The target is a peptidase from Pseudomonas, or possibly one domain of it. The binding site is a largely helical surface, with a hydrophobic patch bordered by charged and polar side chains. The binder is a 114-residue nanobody, numbered sequentially rather than by an antibody scheme. All structures and outcomes here are computed, and real binding may differ.

Target sequence: MPLTKLNQQLRRDLKDAAFALESAALEIFHKAQGGEEAQFLEAMKRVGKLHELADRLVGYGDEVKAGRIIRAKE

Starting nanobody: DVQLQESGGGLVQAGGSLRLSCAASGSISRFFYLGWWRQAPGKEREFVARIVSRRYTDLADSVKGRFTISIDSAENTLALQMNRLKPEDTAVYYCFAAGDGEYWGQGTQVTVSS

This is the structural model for those sequences.
Amino acid sequence: MPLTKLNQQLRRDLKDAAFALESAALEIFHKAQGGEEAQFLEAMKRVGKLHELADRLVGYGDEVKAGRIIRAKE
Amino acid sequence: DVQLQESGGGLVQAGGSLRLSCAASGSISRFFYLGWWRQAPGKEREFVARIVSRRYTDLADSVKGRFTISIDSAENTLALQMNRLKPEDTAVYYCFAAGDGEYWGQGTQVTVSS
């Protein structure tokens, strides 16, 4: 079944949020390159958390597409 | 506790290739940082390659274009493919992982003869 407009928007919002988190993680990675190893390791812990959240949001978007997560009308 | 075990070291002629593997007790996906370091006799341990969040790779300038780091999810291992080996690559190679803690392997010897 095709998604309703509400659920198309929900899926799009989830993917847009995941992309923003992934973009932030990539920026942190690039800025930390070439720096002190201890500081790099600490920054990469934060990068890992951002990707963990992004992956979860992508998964929710997949569930919206599959009809397992549904936003209902009023 | 986490144990890391390297394998694949050995003696190889210059220009040759070797593939190192690092097996972890437990799932390798629990680490946000995986890497390879090496130590030649009389020198300090130096960075070789790392993969962050299973996505971002970074290599030392001295090995760029010759070495590749990867994760084999099916085998639950970290790998280092070493091509066009040089005598200067001779060292003990150590696997390193960071997650809830920091862990080192025992090392595997790589010897490159001219």

At the outset, the nanobody's CDR1 lies over target Phe40, Leu41, Met44 and Lys45, while CDR2 reaches across to target Phe29, His51 and Asp55. Binder Tyr33, Trp37 and Arg50 gather around target Glu37. Each mutant is made from, and compared with, the best design so far.

## Mutant 1: positions 33 and 56

p.Tyr33His/p.Tyr56Thr is predicted to bind far worse. Binder Tyr33 normally hydrogen-bonds to target Glu37 and rests against Phe40 and Leu41, while binder Tyr56 covers target Leu26, Phe29, Val47 and His51. Both replacements are smaller, which may leave too little hydrophobic contact. The mutant has no reliable placement on the target.

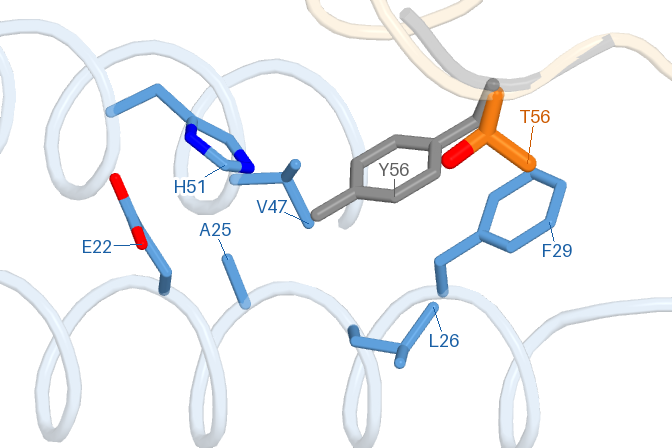
p.Tyr56Thr overlaid on the earlier pose near target Leu26, Phe29, Val47 and His51, with the old side chain gray, the new one orange and target residues blue. The close-ups each come from a single predicted structure, whose polar contacts are dashed; the description keeps to bonds found in a majority of the models.

## Mutant 2: positions 33 and 55

p.Tyr33Val/p.Arg55Gln scores far below the starting design, and its binding mode is uncertain. Valine cannot supply binder Tyr33's hydrogen bond to target Glu37, and neutral glutamine cannot replace binder Arg55's salt bridge to target Asp55. Either loss could matter.

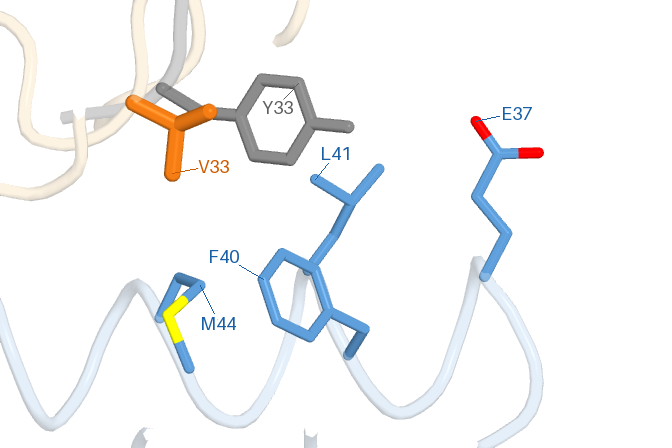
p.Tyr33Val with target Glu37, Phe40, Leu41 and Met44.

## Mutant 3: positions 32, 33 and 52

p.Phe32Leu/p.Tyr33Arg/p.Val52Ala is predicted to be very harmful, and no dependable complex emerges. The original residues together cover target Phe40, Leu41 and Met44. Shrinking two and giving the third a charge probably suits this nonpolar patch poorly.

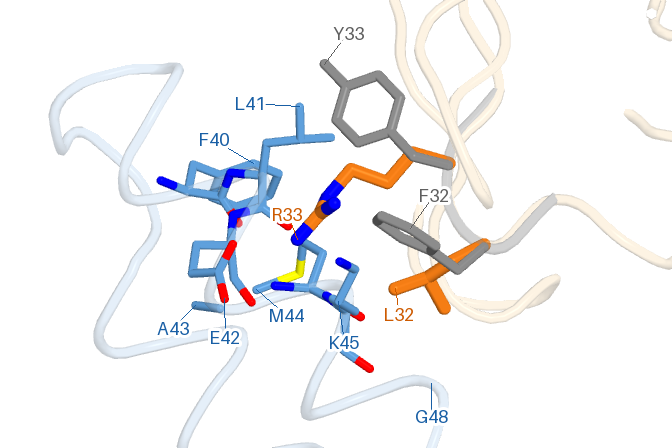
p.Phe32Leu/p.Tyr33Arg overlaid on the earlier pose near target Phe40, Leu41, Met44 and Lys45.

## Mutant 4: positions 33 and 58

p.Tyr33His/p.Asp58Leu is predicted to be harmless but no improvement, and is not kept. His33 retains only the contact with target Leu41, and binder Trp37, Val52 and Arg55 also lose interactions. Leu58 trades a hydrogen bond to target Gln33 for packing against Phe29, Gln33 and Phe40, which may offset those losses. Histidine at 33 is therefore tolerated in at least one setting.

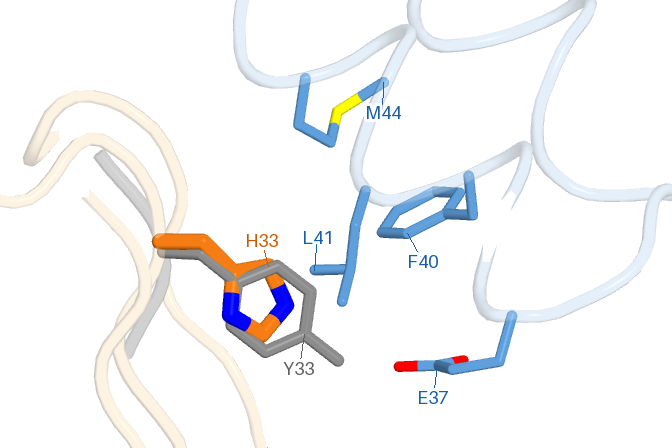
p.Tyr33His with target Glu37, Phe40, Leu41 and Met44.

## Mutant 5: positions 32, 53 and 56

Predicted affinity is much lower for p.Phe32Tyr/p.Ser53Arg/p.Tyr56Ser, whose position on the target is unresolved. Binder Ser53 only grazes target Met44, Val47, Gly48 and His51, but a long arginine may not fit there. Serine at 56 also removes the ring that covered target Phe29.

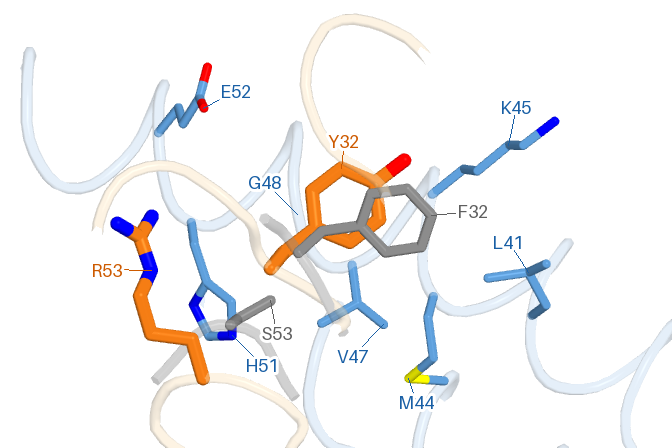
p.Phe32Tyr/p.Ser53Arg with target Met44, Lys45, Gly48 and His51.

## Mutant 6: positions 33, 50 and 53

p.Tyr33His/p.Arg50Lys/p.Ser53Thr is predicted to impair binding severely, leaving no trustworthy pose. Binder Arg50 forms a salt bridge with target Glu37 and lies against Phe40. Lysine keeps the charge but lacks the flat guanidinium group. Altering both polar partners of Glu37 at once may be the difficulty.

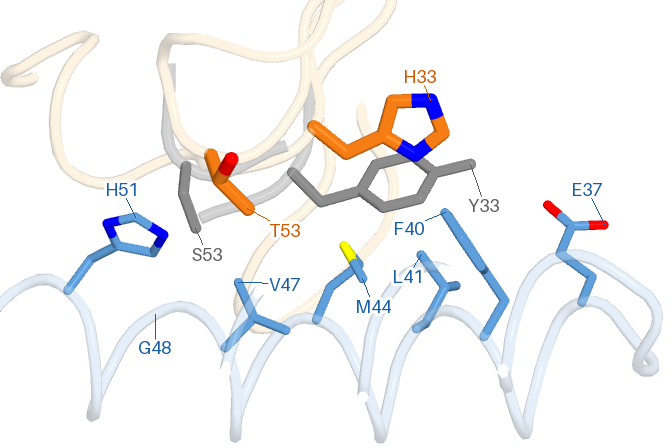
p.Tyr33His/p.Ser53Thr with target Glu37, Phe40, Leu41 and His51.

## Mutant 7: positions 32 and 56

p.Phe32Tyr/p.Tyr56Leu is predicted to bind better and becomes the best design so far. Tyr32 keeps the old contacts with target Leu41, Met44 and Lys45. Leu56 still meets target Phe29 and His51, but gives up Leu26, Val47 and the hydrogen bond to His51.

Its neighbors adjust. Binder Ser53 now hydrogen-bonds to target His51, Arg55 exchanges its own hydrogen bond there for a salt bridge to target Glu22, and Val52 leaves target Phe40 and gains Val47. A compact hydrophobic residue at 56 may let the loop settle better, although neither edit is tested alone.

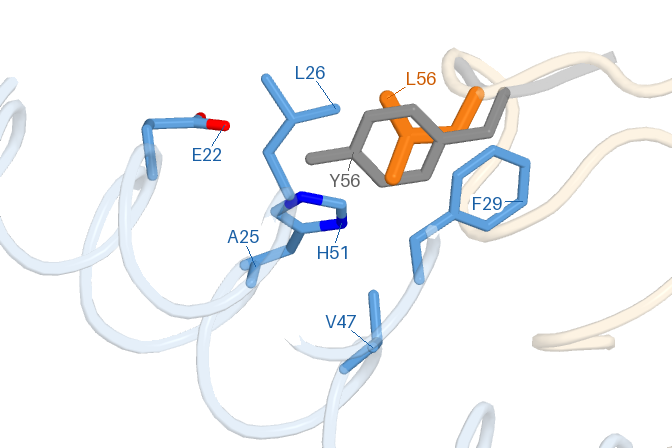
p.Tyr56Leu with target Glu22, Leu26, Phe29, Val47 and His51.

## Mutant 8: positions 33, 55 and 56

p.Tyr33Ala/p.Arg55Lys/p.Leu56His scores far below the best design so far and cannot be placed with confidence. Alanine removes the ring and hydroxyl at 33, lysine may not span target Glu22 and Asp55 as arginine does, and histidine brings polarity beside target Phe29. Their effects cannot be separated.

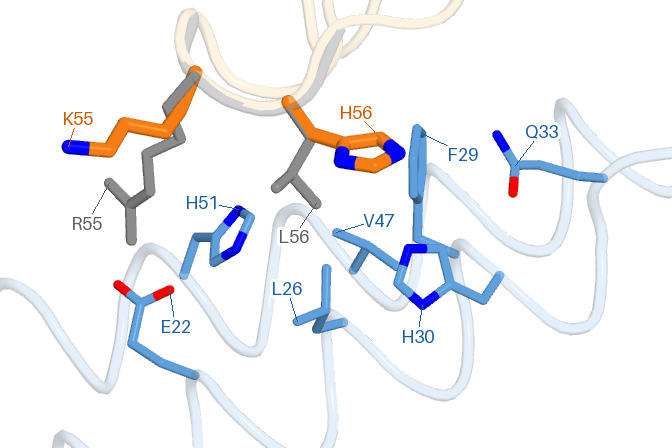
p.Arg55Lys/p.Leu56His overlaid on the earlier pose near target Glu22, Phe29 and His51.

## Mutant 9: positions 52, 57 and 102

p.Val52Ile/p.Thr57Phe/p.Glu102Gln is predicted to be helpful, and all three edits are carried forward. Ile52 keeps target Phe29 and Met44 and reaches Phe40 instead of Val47, while binder Tyr33 loses a contact with target Met44. Phe57 only brushes target Phe29, as threonine did, and Gln102 still touches target Leu41. Isoleucine may fill the hydrophobic patch better, though removing a negative charge at 102 could also contribute.

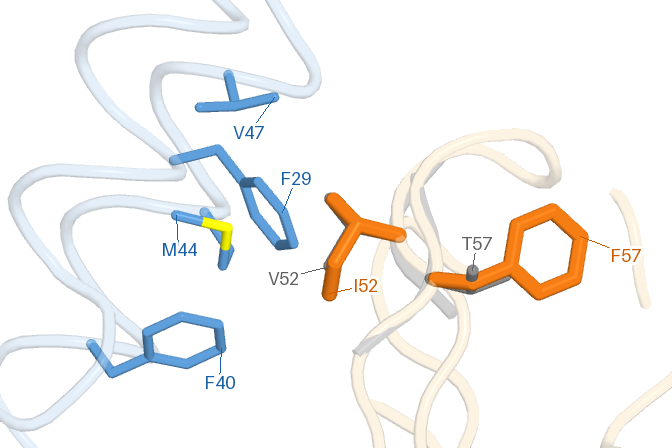
p.Val52Ile/p.Thr57Phe with target Phe29, Phe40, Met44 and Val47.

## Mutant 10: positions 55 and 56

With p.Arg55Ser/p.Leu56Lys, predicted affinity is far lower and the binding mode is unclear. Serine cannot form the salt bridges to target Glu22 and Asp55, and lysine puts a charge where leucine met target Phe29 and His51. Moving the positive charge one residue along appears to be no substitute.

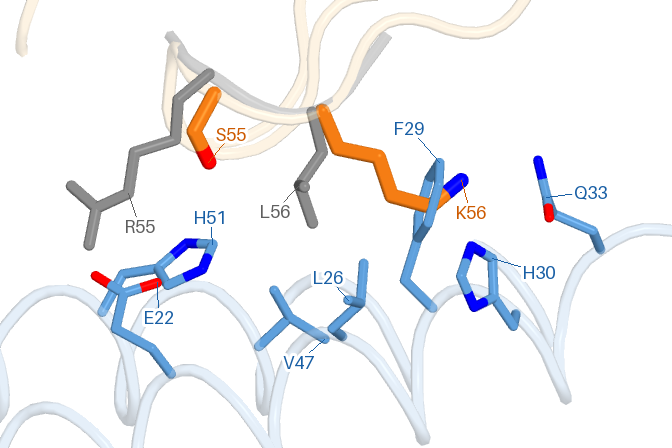
p.Arg55Ser/p.Leu56Lys overlaid on the earlier pose near target Glu22, Phe29 and His51.

## Mutant 11: positions 53 and 54

p.Ser53Thr/p.Arg54Gly scores above the best design so far and replaces it. Thr53 packs against and hydrogen-bonds to target His51, just as serine did, and position 54 has no lasting target contact before or after. Binder Arg55, however, regains its hydrogen bond to His51. Glycine's backbone freedom or threonine's extra methyl may help position the loop.

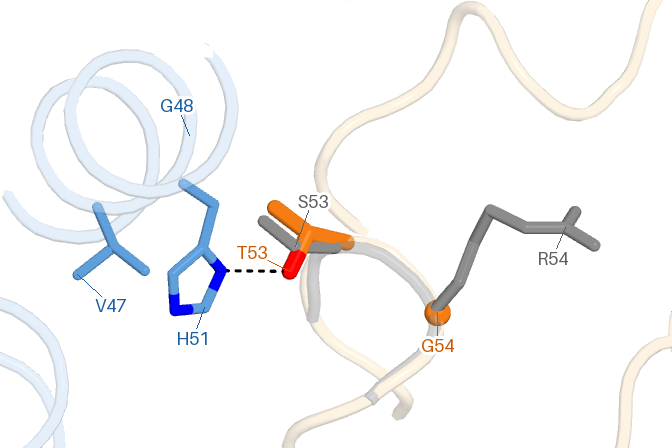
p.Ser53Thr/p.Arg54Gly with target Val47, Gly48 and His51.

## Mutant 12: positions 32 and 33

p.Tyr32Leu/p.Tyr33Phe is predicted to bind much worse. The nanobody shifts: Leu32 leaves target Met44 and Lys45 and only skims Gly48, while Phe33 lies on Met44 instead of Phe40 and Leu41. Target Glu37 loses both its hydrogen bond from position 33 and its contact with binder Trp37. The missing hydroxyl may help hold the original alignment, but the ring at 32 is lost too.

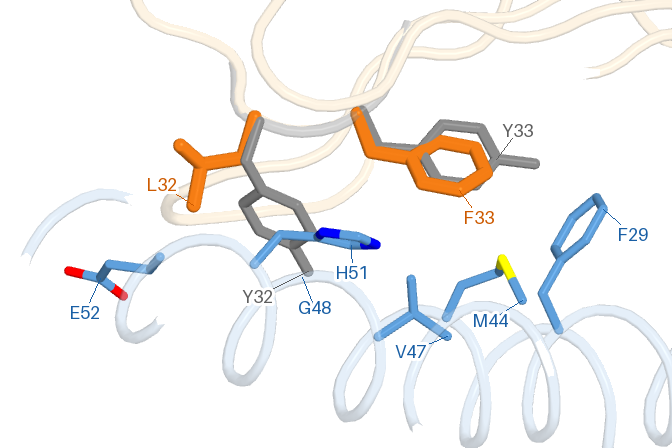
p.Tyr32Leu/p.Tyr33Phe near target Met44, Val47 and Gly48, with the old binder overlaid on the new pose.

## Mutant 13: positions 53 and 56

p.Thr53Tyr/p.Leu56Ser is predicted to be strongly harmful and yields no convincing complex. Tyrosine may crowd target His51 where threonine fitted, and serine offers little surface to target Phe29. As in mutant 5, a large residue at 53 accompanies a small polar one at 56.

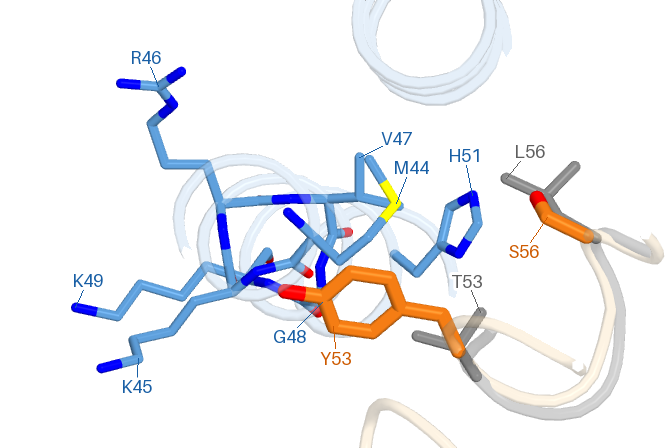
p.Thr53Tyr/p.Leu56Ser overlaid on the earlier pose near target Met44, Val47, Gly48 and His51.

## Mutant 14: positions 52 and 96

p.Ile52Thr/p.Phe96Leu is predicted to impair binding. Thr52 keeps target Met44 and gains Val47 but loses the rings of Phe29 and Phe40. In CDR3, Leu96 no longer makes phenylalanine's steady contact with target Leu41. Both edits reduce hydrophobic contact, a likely reason for the decline.

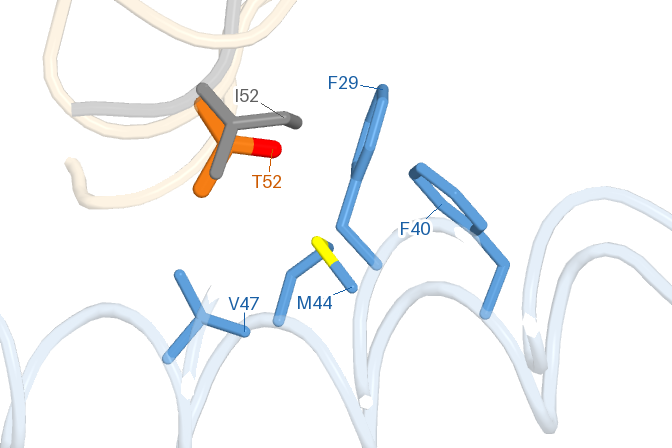
p.Ile52Thr with target Phe29, Phe40, Met44 and Val47.

## Mutant 15: positions 52, 55 and 58

p.Ile52Trp/p.Arg55Tyr/p.Asp58Gln scores far below the best design so far, with no settled pose. Tryptophan may be too large for the space among target Phe29, Phe40 and Met44. Tyrosine lacks the charge that pairs with target Glu22 and Asp55, and glutamine may disturb binder Asp58's hydrogen bond to target Gln33.

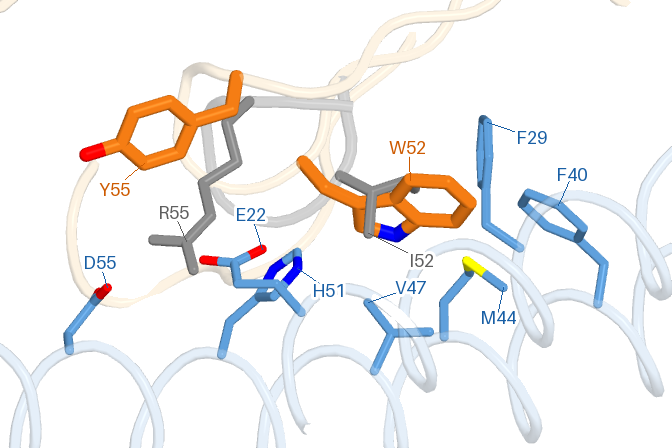
p.Ile52Trp/p.Arg55Tyr overlaid on the earlier pose near target Glu22, Phe40, Met44, His51 and Asp55.

## Mutant 16: positions 32 and 33

Predicted affinity is much lower for p.Tyr32Trp/p.Tyr33Glu, and its placement is unreliable. Glutamate replaces the hydrogen-bond donor to target Glu37 with a like charge, which probably repels it. Tryptophan adds bulk against target Met44 and Lys45, with an effect that cannot be judged separately.

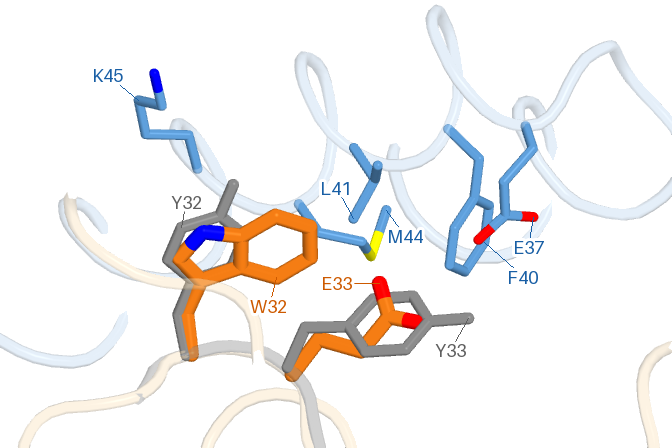
p.Tyr32Trp/p.Tyr33Glu overlaid on the earlier pose near target Glu37, Phe40, Leu41, Met44 and Lys45.

## The resulting design

The best design overall is mutant 11, carrying p.Phe32Tyr/p.Val52Ile/p.Ser53Thr/p.Arg54Gly/p.Tyr56Leu/p.Thr57Phe/p.Glu102Gln. It is predicted to bind far better than the starting nanobody, and its interface is modelled with confidence.

Final sequence: DVQLQESGGGLVQAGGSLRLSCAASGSISRFYYLGWWRQAPGKEREFVARIITGRLFDLADSVKGRFTISIDSAENTLALQMNRLKPEDTAVYYCFAAGDGQYWGQGTQVTVSS

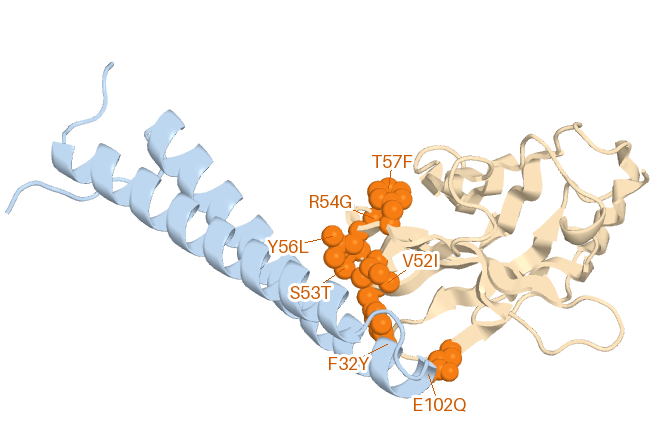
The whole final complex, with the target pale blue, the binder pale orange and the side chains that differ from the start as orange spheres.

## What the target asks of a binder

The predictions favor a hydrophobic center held between polar anchors, although every mutant combines edits, so individual preferences remain inferences. In the center, medium aliphatic residues suit binder positions 52 and 56: isoleucine against target Phe29, Phe40 and Met44, and leucine against target Phe29 and His51. Aromatic residues suit binder position 32, where tyrosine covers target Met44 and Lys45, and position 96, where phenylalanine meets target Leu41.

On one side, binder Tyr33 and Arg50 hold target Glu37 by a hydrogen bond and a salt bridge, supported by Trp37. On the other, binder Arg55 pairs with target Glu22 and Asp55, and a small hydroxyl-bearing residue at 53 hydrogen-bonds to target His51. Binder Asp58 hydrogen-bonds to target Gln33, though leucine there appears tolerable.

The predictions argue against replacing binder Arg55, bulky residues at 53, small polar or charged residues at 56, and residues at 52 that are polar or far from isoleucine in size. They also favor keeping Tyr33, whose replacement gives one neutral result and otherwise accompanies large losses in predicted affinity.